Q: The target is an OmpA-like domain-containing protein from Alteromonadales.

Target sequence: MIYPLKQVGITLIMDKIMRIKTFCLTTLCLFSLSVSAANDVYGTVDQLITRSGANGDHAVYFRIEVMKEYSNFETCIANGDELTWQLDLSSPVAQYQFDILKKSYSERLPVRIIGHEDVCANGEAQSDKIFELSPWSWSEYSMKKVAAPK

Starting minibinder: GLEFTNEEVEAVVVRMPDGSEYAVVYLDDDDAYYAYEIDDDNRPLDGEPYEFKGYSNPWPAAHEAKLKIRRDIRAAQ

Predicted complex (target, then binder):
């Protein structure tokens, strides 16, 4: 009795479809797990730089001493524990953002900064730009001089 | 308990909801941050300090101190 080839062929096609479907679903999940996120950092401003550029190309840069335990960031903006950022001087909120950075610098108070995705992917970028900047728990923290432990 | 020198250091101070304040200071010999209560003159009060290891700077240690000490204060009420 000859085994029906149509039955075997349908079974093999169904199995290949199920394997391809499983592979596609698995691959999609892996790609989803690798989706990049914006730089999202907590830290204190430890350097605040105003720069006069040629032809009116002026800039404000600042550096964050990062709280690595709370932060996620791309390596191109980092030099050790310091991250380099830019304030967009053309932004209508630039003065408000500068006031936050100045207070963080002078009082050593932490801020949260959200930047952008894939900053390092498209060239030799060495800084991110502020998307969002906020004080972080300023009412609960202060800097004081205290007796050193030994 | 911790012992203290006559020298001063700058420290992150955490203010708790009950008005108490805790200084967070790194001690090289222990490779740890310690959180200890201070008075209104920033002098250390008696009591067991909190110990936090594995932090890269004072700010994450201060945040963990805030969470731990707030929990303990609430549990004591």
């Amino acid at each position: 009795m000859i085994y029906p080839l149509k039955q075997v062929g349908i079974t093999l096609i169904m199995d290949k479809i199920m394997r391809i479907k499983t592979f596609c679903l698995t691959t999609l999940c892996l790609f989803s797990l690798s989706v990049s996120a914006a730089n999202d950092v907590y830290g204190t401003v430890d350097q605040l730089i105003t720069r006069s550029g040629a032809n009116g190309d002026h800039a404000v840069y600042f550096r964050i001493e990062v709280m690595k335990e709370y932060s996620n960031f791309e390596t191109c903006i980092a030099n050790g524990d310091e991250l380099t950022w830019q304030l967009d001087l053309s932004s209508p909120v630039a003065q408000y953002q500068f006031d936050i950075l100045k207070k963080s610098y002078s009082e050593r108070l932490p801020v949260r900064i959200i930047g952008h995705e894939d900053v390092c992917a498209n060239g030799e970028a060495q800084s991110d730009k502020i998307f969002e900047l906020s004080p972080w728990s300023w009412s609960e923290y202060s800097m004081k001089k205290v007796a050193a432990p030994k | 308990g911790l012992e203290f020198t006559n020298e001063e250091v700058e420290a992150v101070v955490v203010r708790m909801p009950d008005g108490s304040e805790y200084a967070v200071v790194y001690l090289d010999d222990d490779d740890a941050y310690y959180a200890y209560e201070i008075d209104d003159d920033n002098r250390p009060l008696d009591g067991e300090p909190y110990e936090f290891k594995g932090y890269s700077n004072p700010w994450p240690a201060a945040h963990e101190a805030k969470l731990k000490i707030r929990r303990d204060i609430r549990a004591a009420q």

A: Every structure and binding outcome here comes from prediction, not from measurement.

Q: The first variant carries Phe4Tyr, Thr5Lys, Glu7Ala and Val14Arg. In the binder's opening loop, Phe4 rests on target Ala147 and Pro149, while Thr5 and Glu7 hydrogen-bond to target Ala148. Val14, in the first strand, touches target Tyr141. Would this variant lose grip?

A: Yes, its predicted grip loosens greatly, and no reliable bound structure emerges. A long, charged arginine may fit poorly against Tyr141, but any of the four mutations could be responsible. The starting design remains the current lead.

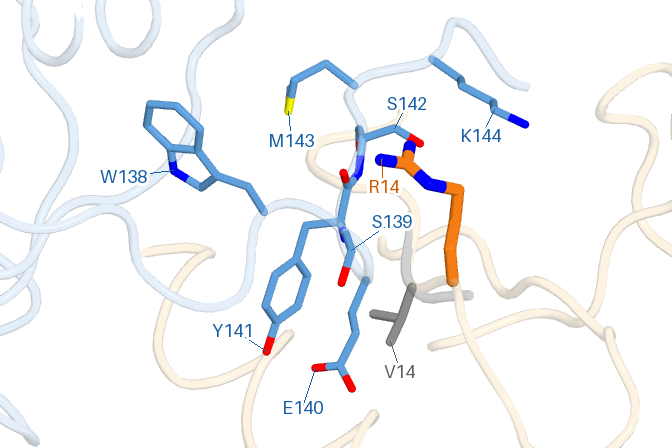
Val14Arg overlaid on the earlier pose near target Tyr141, with the old side chain gray, the new one orange and target residues blue. Each close-up shows one of several predicted models, with close polar atoms joined by dashes; the text follows the consensus of the predictions, so the two can differ.

Q: Binder Pro49 lies in a loop with no steady target contact, and Lys66, on the helix, forms a salt bridge with target Glu140. Could Pro49Thr with Lys66Phe cost some grip?

A: Yes, the modelled grip loosens. Phe66 lies against Glu140 but cannot pair with its charge. Binder Arg70 also loses its bridge to Glu140, and binder Ser56 a hydrogen bond to target Glu69. Lost charge pairing is a likely cause.

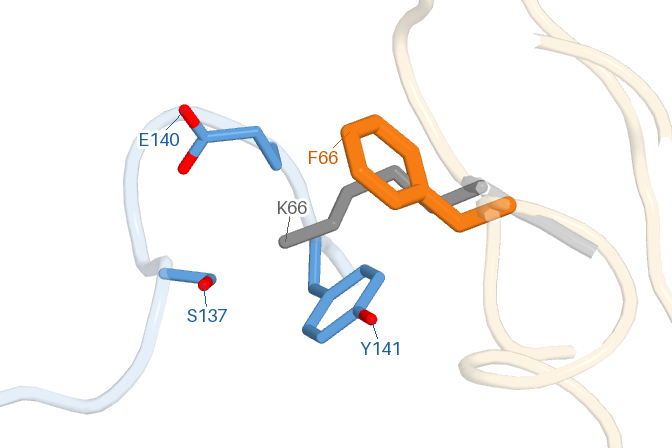
Lys66Phe beside target Glu140 and Tyr141.

Q: What consequence do Phe4Ile, Tyr34Trp, Tyr55Phe and Pro60Ala have? Phe4 sits on target Ala147 and Pro149, and Tyr34, in the third strand, has no steady contact. Loop residue Tyr55 grazes target Glu69, and helical Pro60 presses on target Met67, Glu69 and Tyr70.

A: Predicted binding becomes stronger, and this variant becomes the current lead. Phe55 settles against Glu69, Ile4 and Ala60 make only glancing contacts, and Trp34 makes no steady one. Binder Ala11 and Tyr36 gain contacts with target Val146 and Pro149, respectively. The binder may seat better overall, though no single mutation can take the credit.

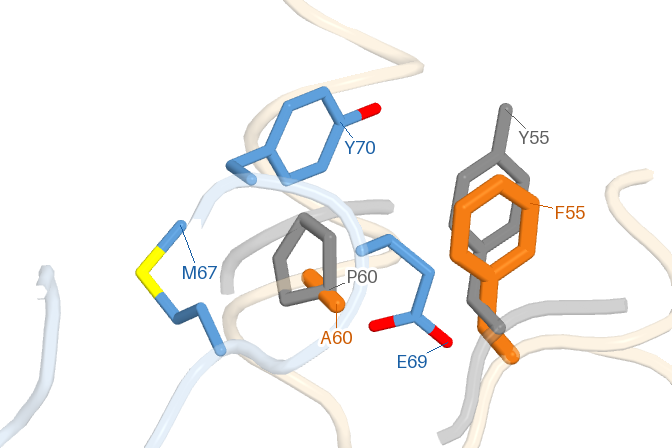
Pro60Ala and Tyr55Phe with target Met67, Glu69 and Tyr70.

Q: On the binder's helix, Glu64 hydrogen-bonds to target Tyr70, while Lys66 pairs with target Glu140 and touches Tyr141. How would you characterise Glu64Ala with Lys66Arg?

A: Unfavourable: computed binding suffers. Ala64 bonds to Tyr70 through its backbone, and Arg66 touches Glu140 and Tyr141 without forming the salt bridge. Positive charge alone may not suffice at 66, although removing the glutamate could also matter.

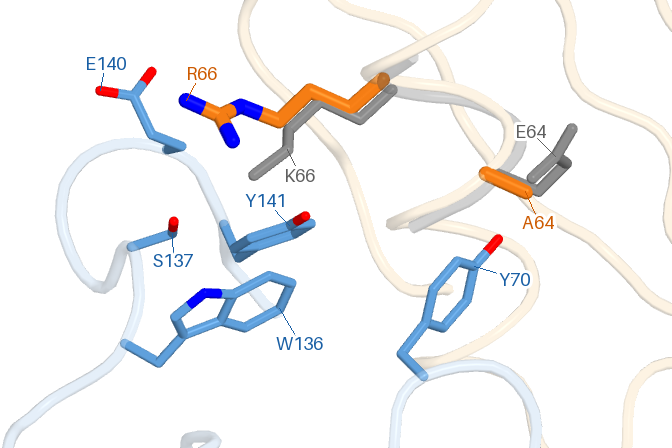
Lys66Arg and Glu64Ala near target Tyr70, Glu140 and Tyr141.

Q: In the binder's first strand, Glu8 lies against target Lys145 and Val146, and Glu10 bridges to target Arg108. What's the predicted effect of Glu8Lys with Glu10Tyr?

A: Negative. Lys8 keeps the same neighbours, while Tyr10 rests on Lys145 and the Arg108 bridge disappears. This positively charged patch probably prefers acidic partners.

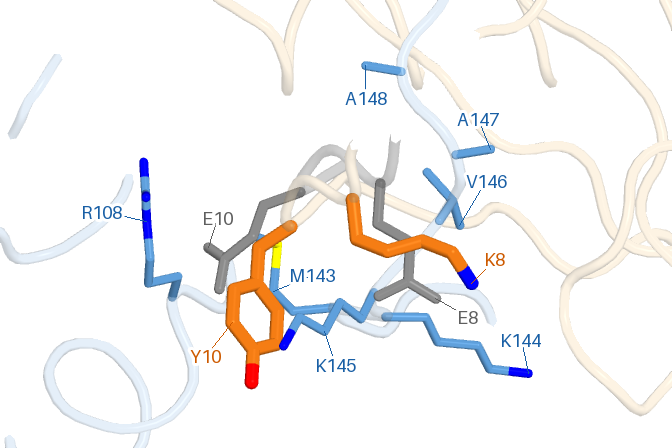
Glu10Tyr and Glu8Lys with target Arg108, Lys145 and Val146.

Q: Would the binder do better or worse after Val12Pro and Glu48Pro? Val12, in the first strand, touches target Met143, and loop residue Glu48 has no steady contact.

A: Better, by prediction, so both mutations join the current lead. Pro12 still touches Met143, and Pro48 stays off the interface. Binder Trp59 gains a hydrogen bond to the backbone of target Arg108, while binder Ala11 leaves target Val146. The prolines may stiffen a suitable shape, but their contributions cannot be separated.

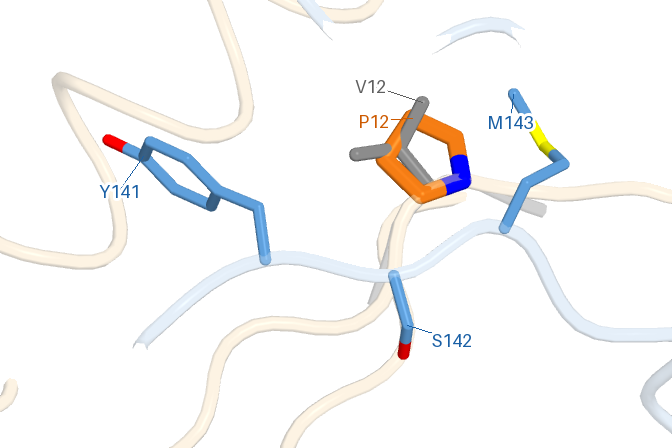
Val12Pro beside target Met143.

Q: Binder Val14 meets target Tyr141, and Ala60 now nestles against target Met67 and Tyr70. If a variant with Val14Leu and Ala60Leu were made, would it lose grip?

A: Yes, its expected grip falls sharply, leaving no trustworthy pose. Both mutations add bulk, so crowding at either site is plausible.

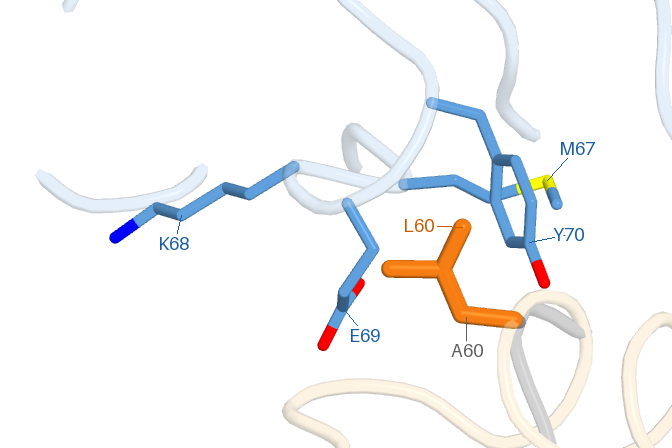
Ala60Leu overlaid on the earlier pose near target Met67 and Tyr70.

Q: Could Leu2Gln, Val13Phe, Glu21Gln and Phe55Tyr cost some grip? In the binder's loops, Leu2 touches target Pro149 and Phe55 target Glu69. In its strands, Val13 pairs backbones with target Ser142 and touches target Lys144, which forms a salt bridge with binder Glu21.

A: Yes, the predicted grip is far looser, and the binder cannot be placed with confidence. Added bulk and lost negative charge around Lys144 might contribute, but that is uncertain.

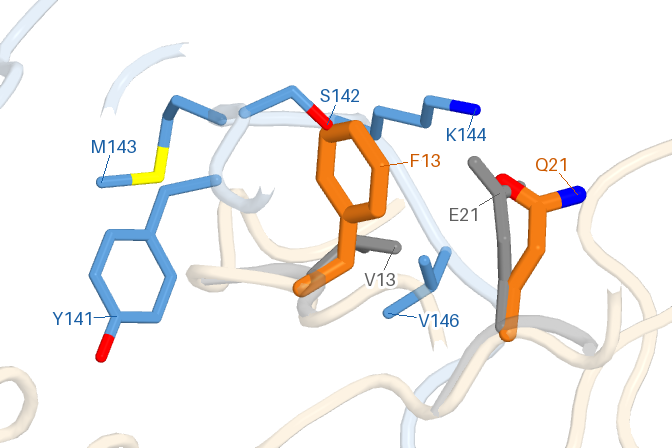
Val13Phe and Glu21Gln overlaid on the earlier pose near target Ser142 and Lys144.

Q: What follows from Leu2Val with Arg15Tyr? Leu2 touches target Pro149, while Arg15, in the first strand, lies against target Glu140 and bonds to its backbone.

A: Computed binding becomes much weaker, with no dependable complex to inspect. Removing a positive charge beside Glu140 may hurt, as may shortening the side chain at 2.

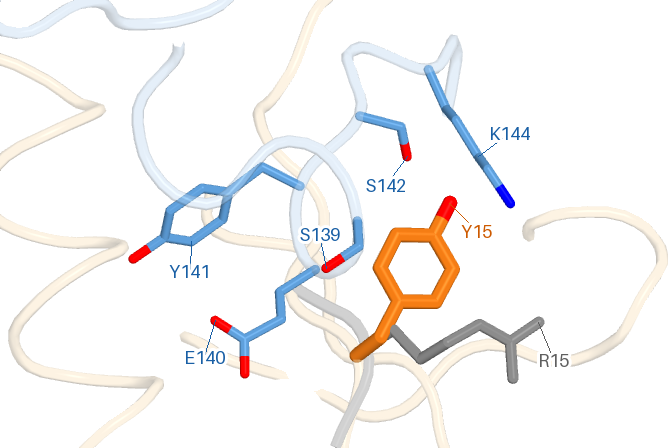
Arg15Tyr overlaid on the earlier pose near target Glu140.

Q: Binder Glu7 makes a backbone hydrogen bond with target Ala148, and Ala60 contacts target Met67 and Tyr70. How would you describe the effect of Glu7Asp with Ala60Pro?

A: Unfavourable: binding is predicted to suffer. Asp7 keeps the bond, and Pro60 touches both of alanine's partners plus target Glu69. However, binder Asn57 loses its contact with Met67 and its hydrogen bond to the backbone of target Val66. Proline may disturb the loop preceding the helix.

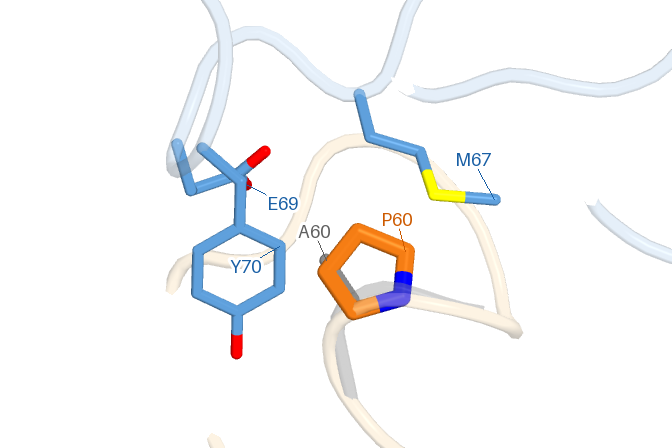
Ala60Pro with target Met67, Glu69 and Tyr70.

Q: Binder Ile38, in the third strand, only brushes target Val146, and loop residue Pro44 skims target Ala147. Briefly, what's the effect of Ile38Asn with Pro44Ala?

A: Strongly negative in the prediction, with no convincing bound arrangement. Such light contacts don't explain it; these residues may instead support the binder's own fold.

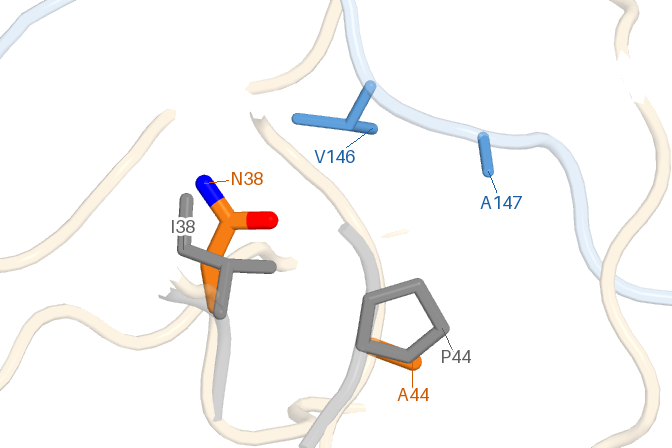
Pro44Ala and Ile38Asn overlaid on the earlier pose near target Val146 and Ala147.

Q: Is binding better or worse after Glu7Asp, Glu10Ala, Ala60Ile and Lys66Gln? Glu7 bonds to target Ala148 and Ala60 meets target Met67 and Tyr70. Glu10 and Lys66 bridge to target Arg108 and Glu140, respectively.

A: Far worse, as modelled. Asp7 keeps its bond, Ala10 touches only target Met143, and Ile60 trades Tyr70 for target Glu69. Gln66 hydrogen-bonds to target Glu140 and Tyr141. Both salt bridges vanish, along with binder Arg70's, which probably explains part of the drop.

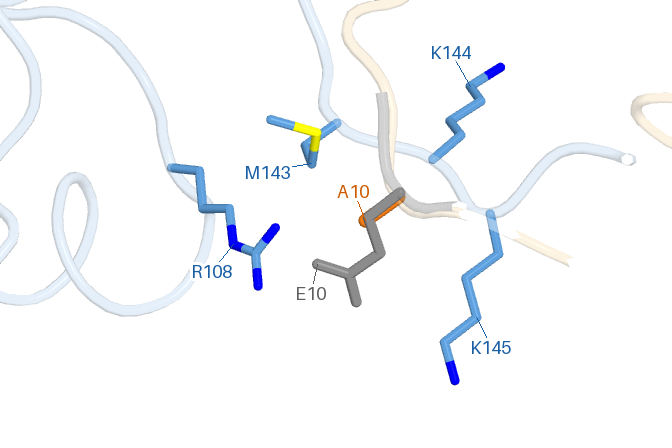
Glu10Ala with target Arg108, Met143 and Lys145.

Q: Would a variant with Glu8Pro, Pro12Val, Phe55Tyr and Ala60Pro lose grip? On the target, the first three positions touch Val146, Met143 and Glu69, respectively, and the fourth touches Met67 and Tyr70.

A: Yes, its computed grip loosens a great deal. Pro8 shifts to target Lys145, while the other three keep their partners. Binder Glu7 loses its backbone bond to target Ala148, and binder Ile4 and Thr5 slip off target Pro149 and Lys150. Proline at 8 may distort the strand's start, though the variant also reverses three earlier mutations.

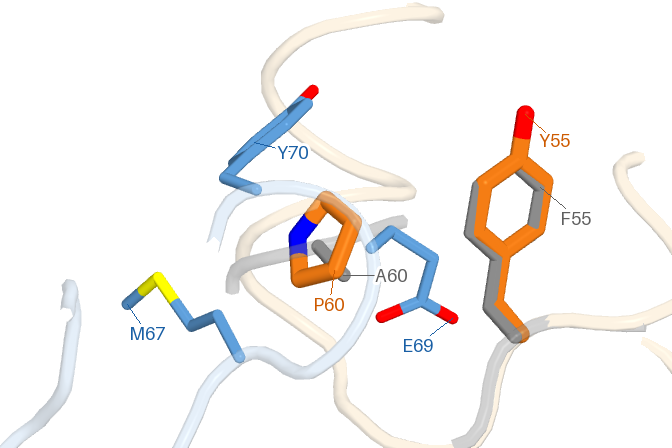
Ala60Pro and Phe55Tyr near target Met67, Glu69 and Tyr70.

Q: Binder Ile4 now contacts target Ala147 and Pro149, and Leu27, in the second strand, contacts target Pro149 and Lys150. Could Ile4Phe with Leu27Val cost some grip?

A: No, the predicted grip tightens, and both mutations enter the current lead. Phe4 keeps the same partners, Val27 touches only Pro149, and binder Pro44 settles onto Ala147. The ring and the smaller valine may fit together better around this nonpolar stretch.

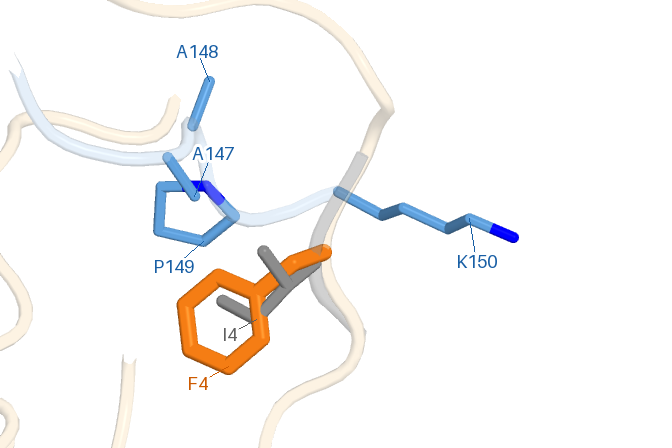
Ile4Phe beside target Ala147 and Pro149.

Q: Binder Glu10 pairs with target Arg108, and Arg70, on the helix, with target Glu140. What do Glu10Tyr and Arg70Ile do to binding?

A: It is expected to become much weaker. Tyr10 lies on target Met143 and Lys145, and Ile70 has no lasting contact. The new packing apparently cannot replace the salt bridges.

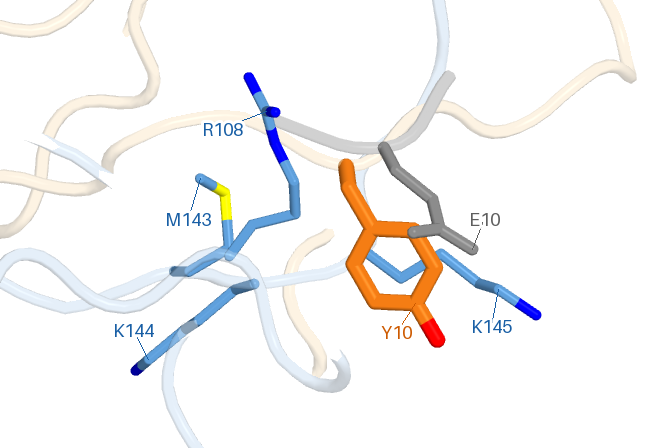
Glu10Tyr with target Arg108, Met143 and Lys145.

Q: Binder Val14 and Lys66 both touch target Tyr141, and Lys66 also hydrogen-bonds to it and pairs with target Glu140. How would you characterise Val14Ile with Lys66Phe?

A: Very unfavourable: modelled binding suffers heavily. Ile14 stays on Tyr141, but Phe66 moves to target Met67 and Tyr70, and binder Arg70 loses its bridge. As with the earlier Lys66Phe variant, stripping Glu140 of its salt bridges is a likely cause.

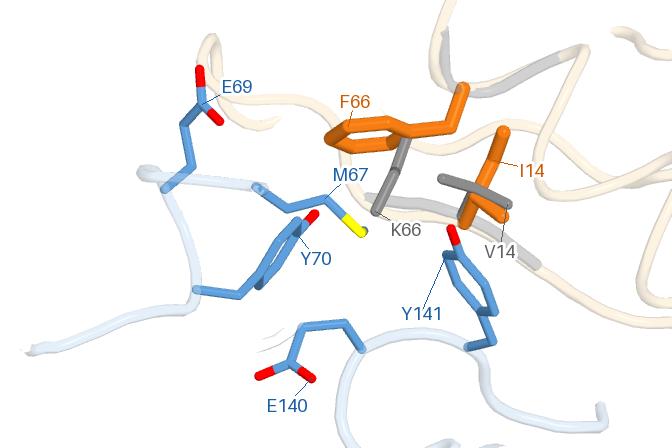
Lys66Phe and Val14Ile near target Met67, Tyr70, Glu140 and Tyr141, with the old binder overlaid on the new pose.

Q: What's the predicted effect of Phe4Val, Thr5Asp, Glu8Phe and Val9Asp? Phe4 touches target Ala147 and Pro149, and Thr5 bonds to target Ala148. Glu8 touches target Val146, while its strand neighbour Val9 pairs backbones with Val146 and rests on Ala148.

A: Negative. Val4 and Asp5 make no steady contact, and binder Val25 and Val27 leave Pro149. Asp9 keeps the backbone bond and Phe8 spreads across target Lys145 to Ala147, seemingly too little to offset the released loop.

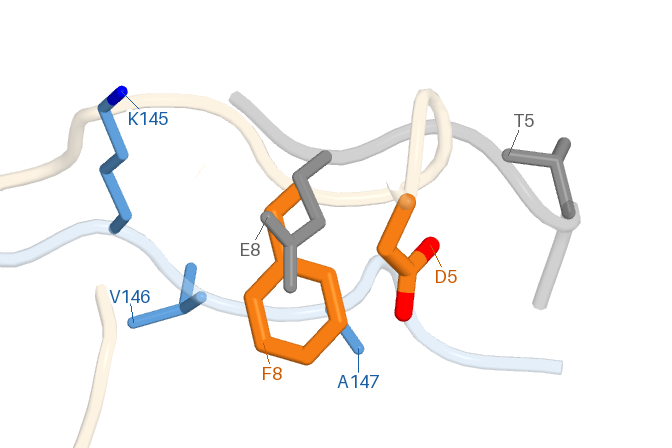
Thr5Asp and Glu8Phe near target Lys145, Val146 and Ala147, with the old binder overlaid on the new pose.

Q: Which design is best overall?

A: The current lead, which is predicted to bind far better than the start. It carries Val12Pro, Leu27Val, Tyr34Trp, Glu48Pro, Tyr55Phe and Pro60Ala, with position 4 back to phenylalanine.

Final sequence: GLEFTNEEVEAPVVRMPDGSEYAVVYVDDDDAYWAYEIDDDNRPLDGPPYEFKGFSNPWAAAHEAKLKIRRDIRAAQ

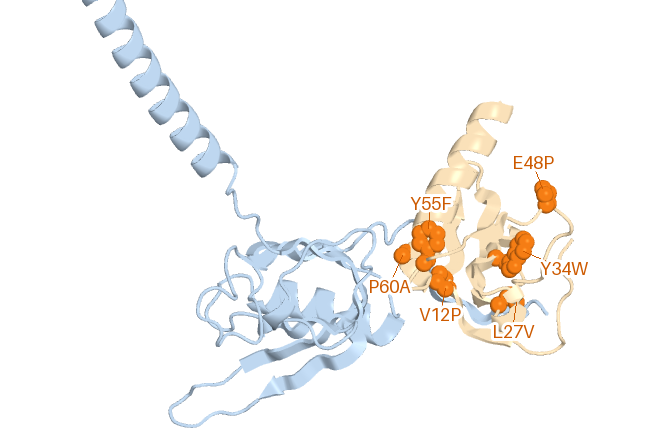
The final complex, with the target pale blue, the binder pale orange and side chains that differ from the start as orange spheres.

Q: What does this target want from a binder?

A: The predictions favor an opening loop and strand, binder positions 3 to 15, that pair backbones with the target from Lys150 to Glu140. Phe4, Val25 and Val27 supply a nonpolar surface for target Pro149, and Thr5 bonds to target Ala148. Compact side chains at 9, 12, 13 and 14 line the strand.

On the helix, they favor Trp59 among target Met67, Leu109, Pro110, Tyr141 and Met143, and His63 against target Tyr70 and Trp136, though neither position is varied. Nearby, the best design has a small alanine at 60 and a phenylalanine at 55. Matched charges complete the interface: binder Glu10 with target Arg108, Glu21 with target Lys144, and Lys66 and Arg70 with target Glu140.

Because the mutations come in groups, single-position lessons remain inferences. Still, the predictions disfavor trading those salt bridges for hydrophobic contact, adding bulk at 14 or 60, loosening the opening loop, and treating lightly contacting residues such as binder Ile38 and Pro44 as free to change.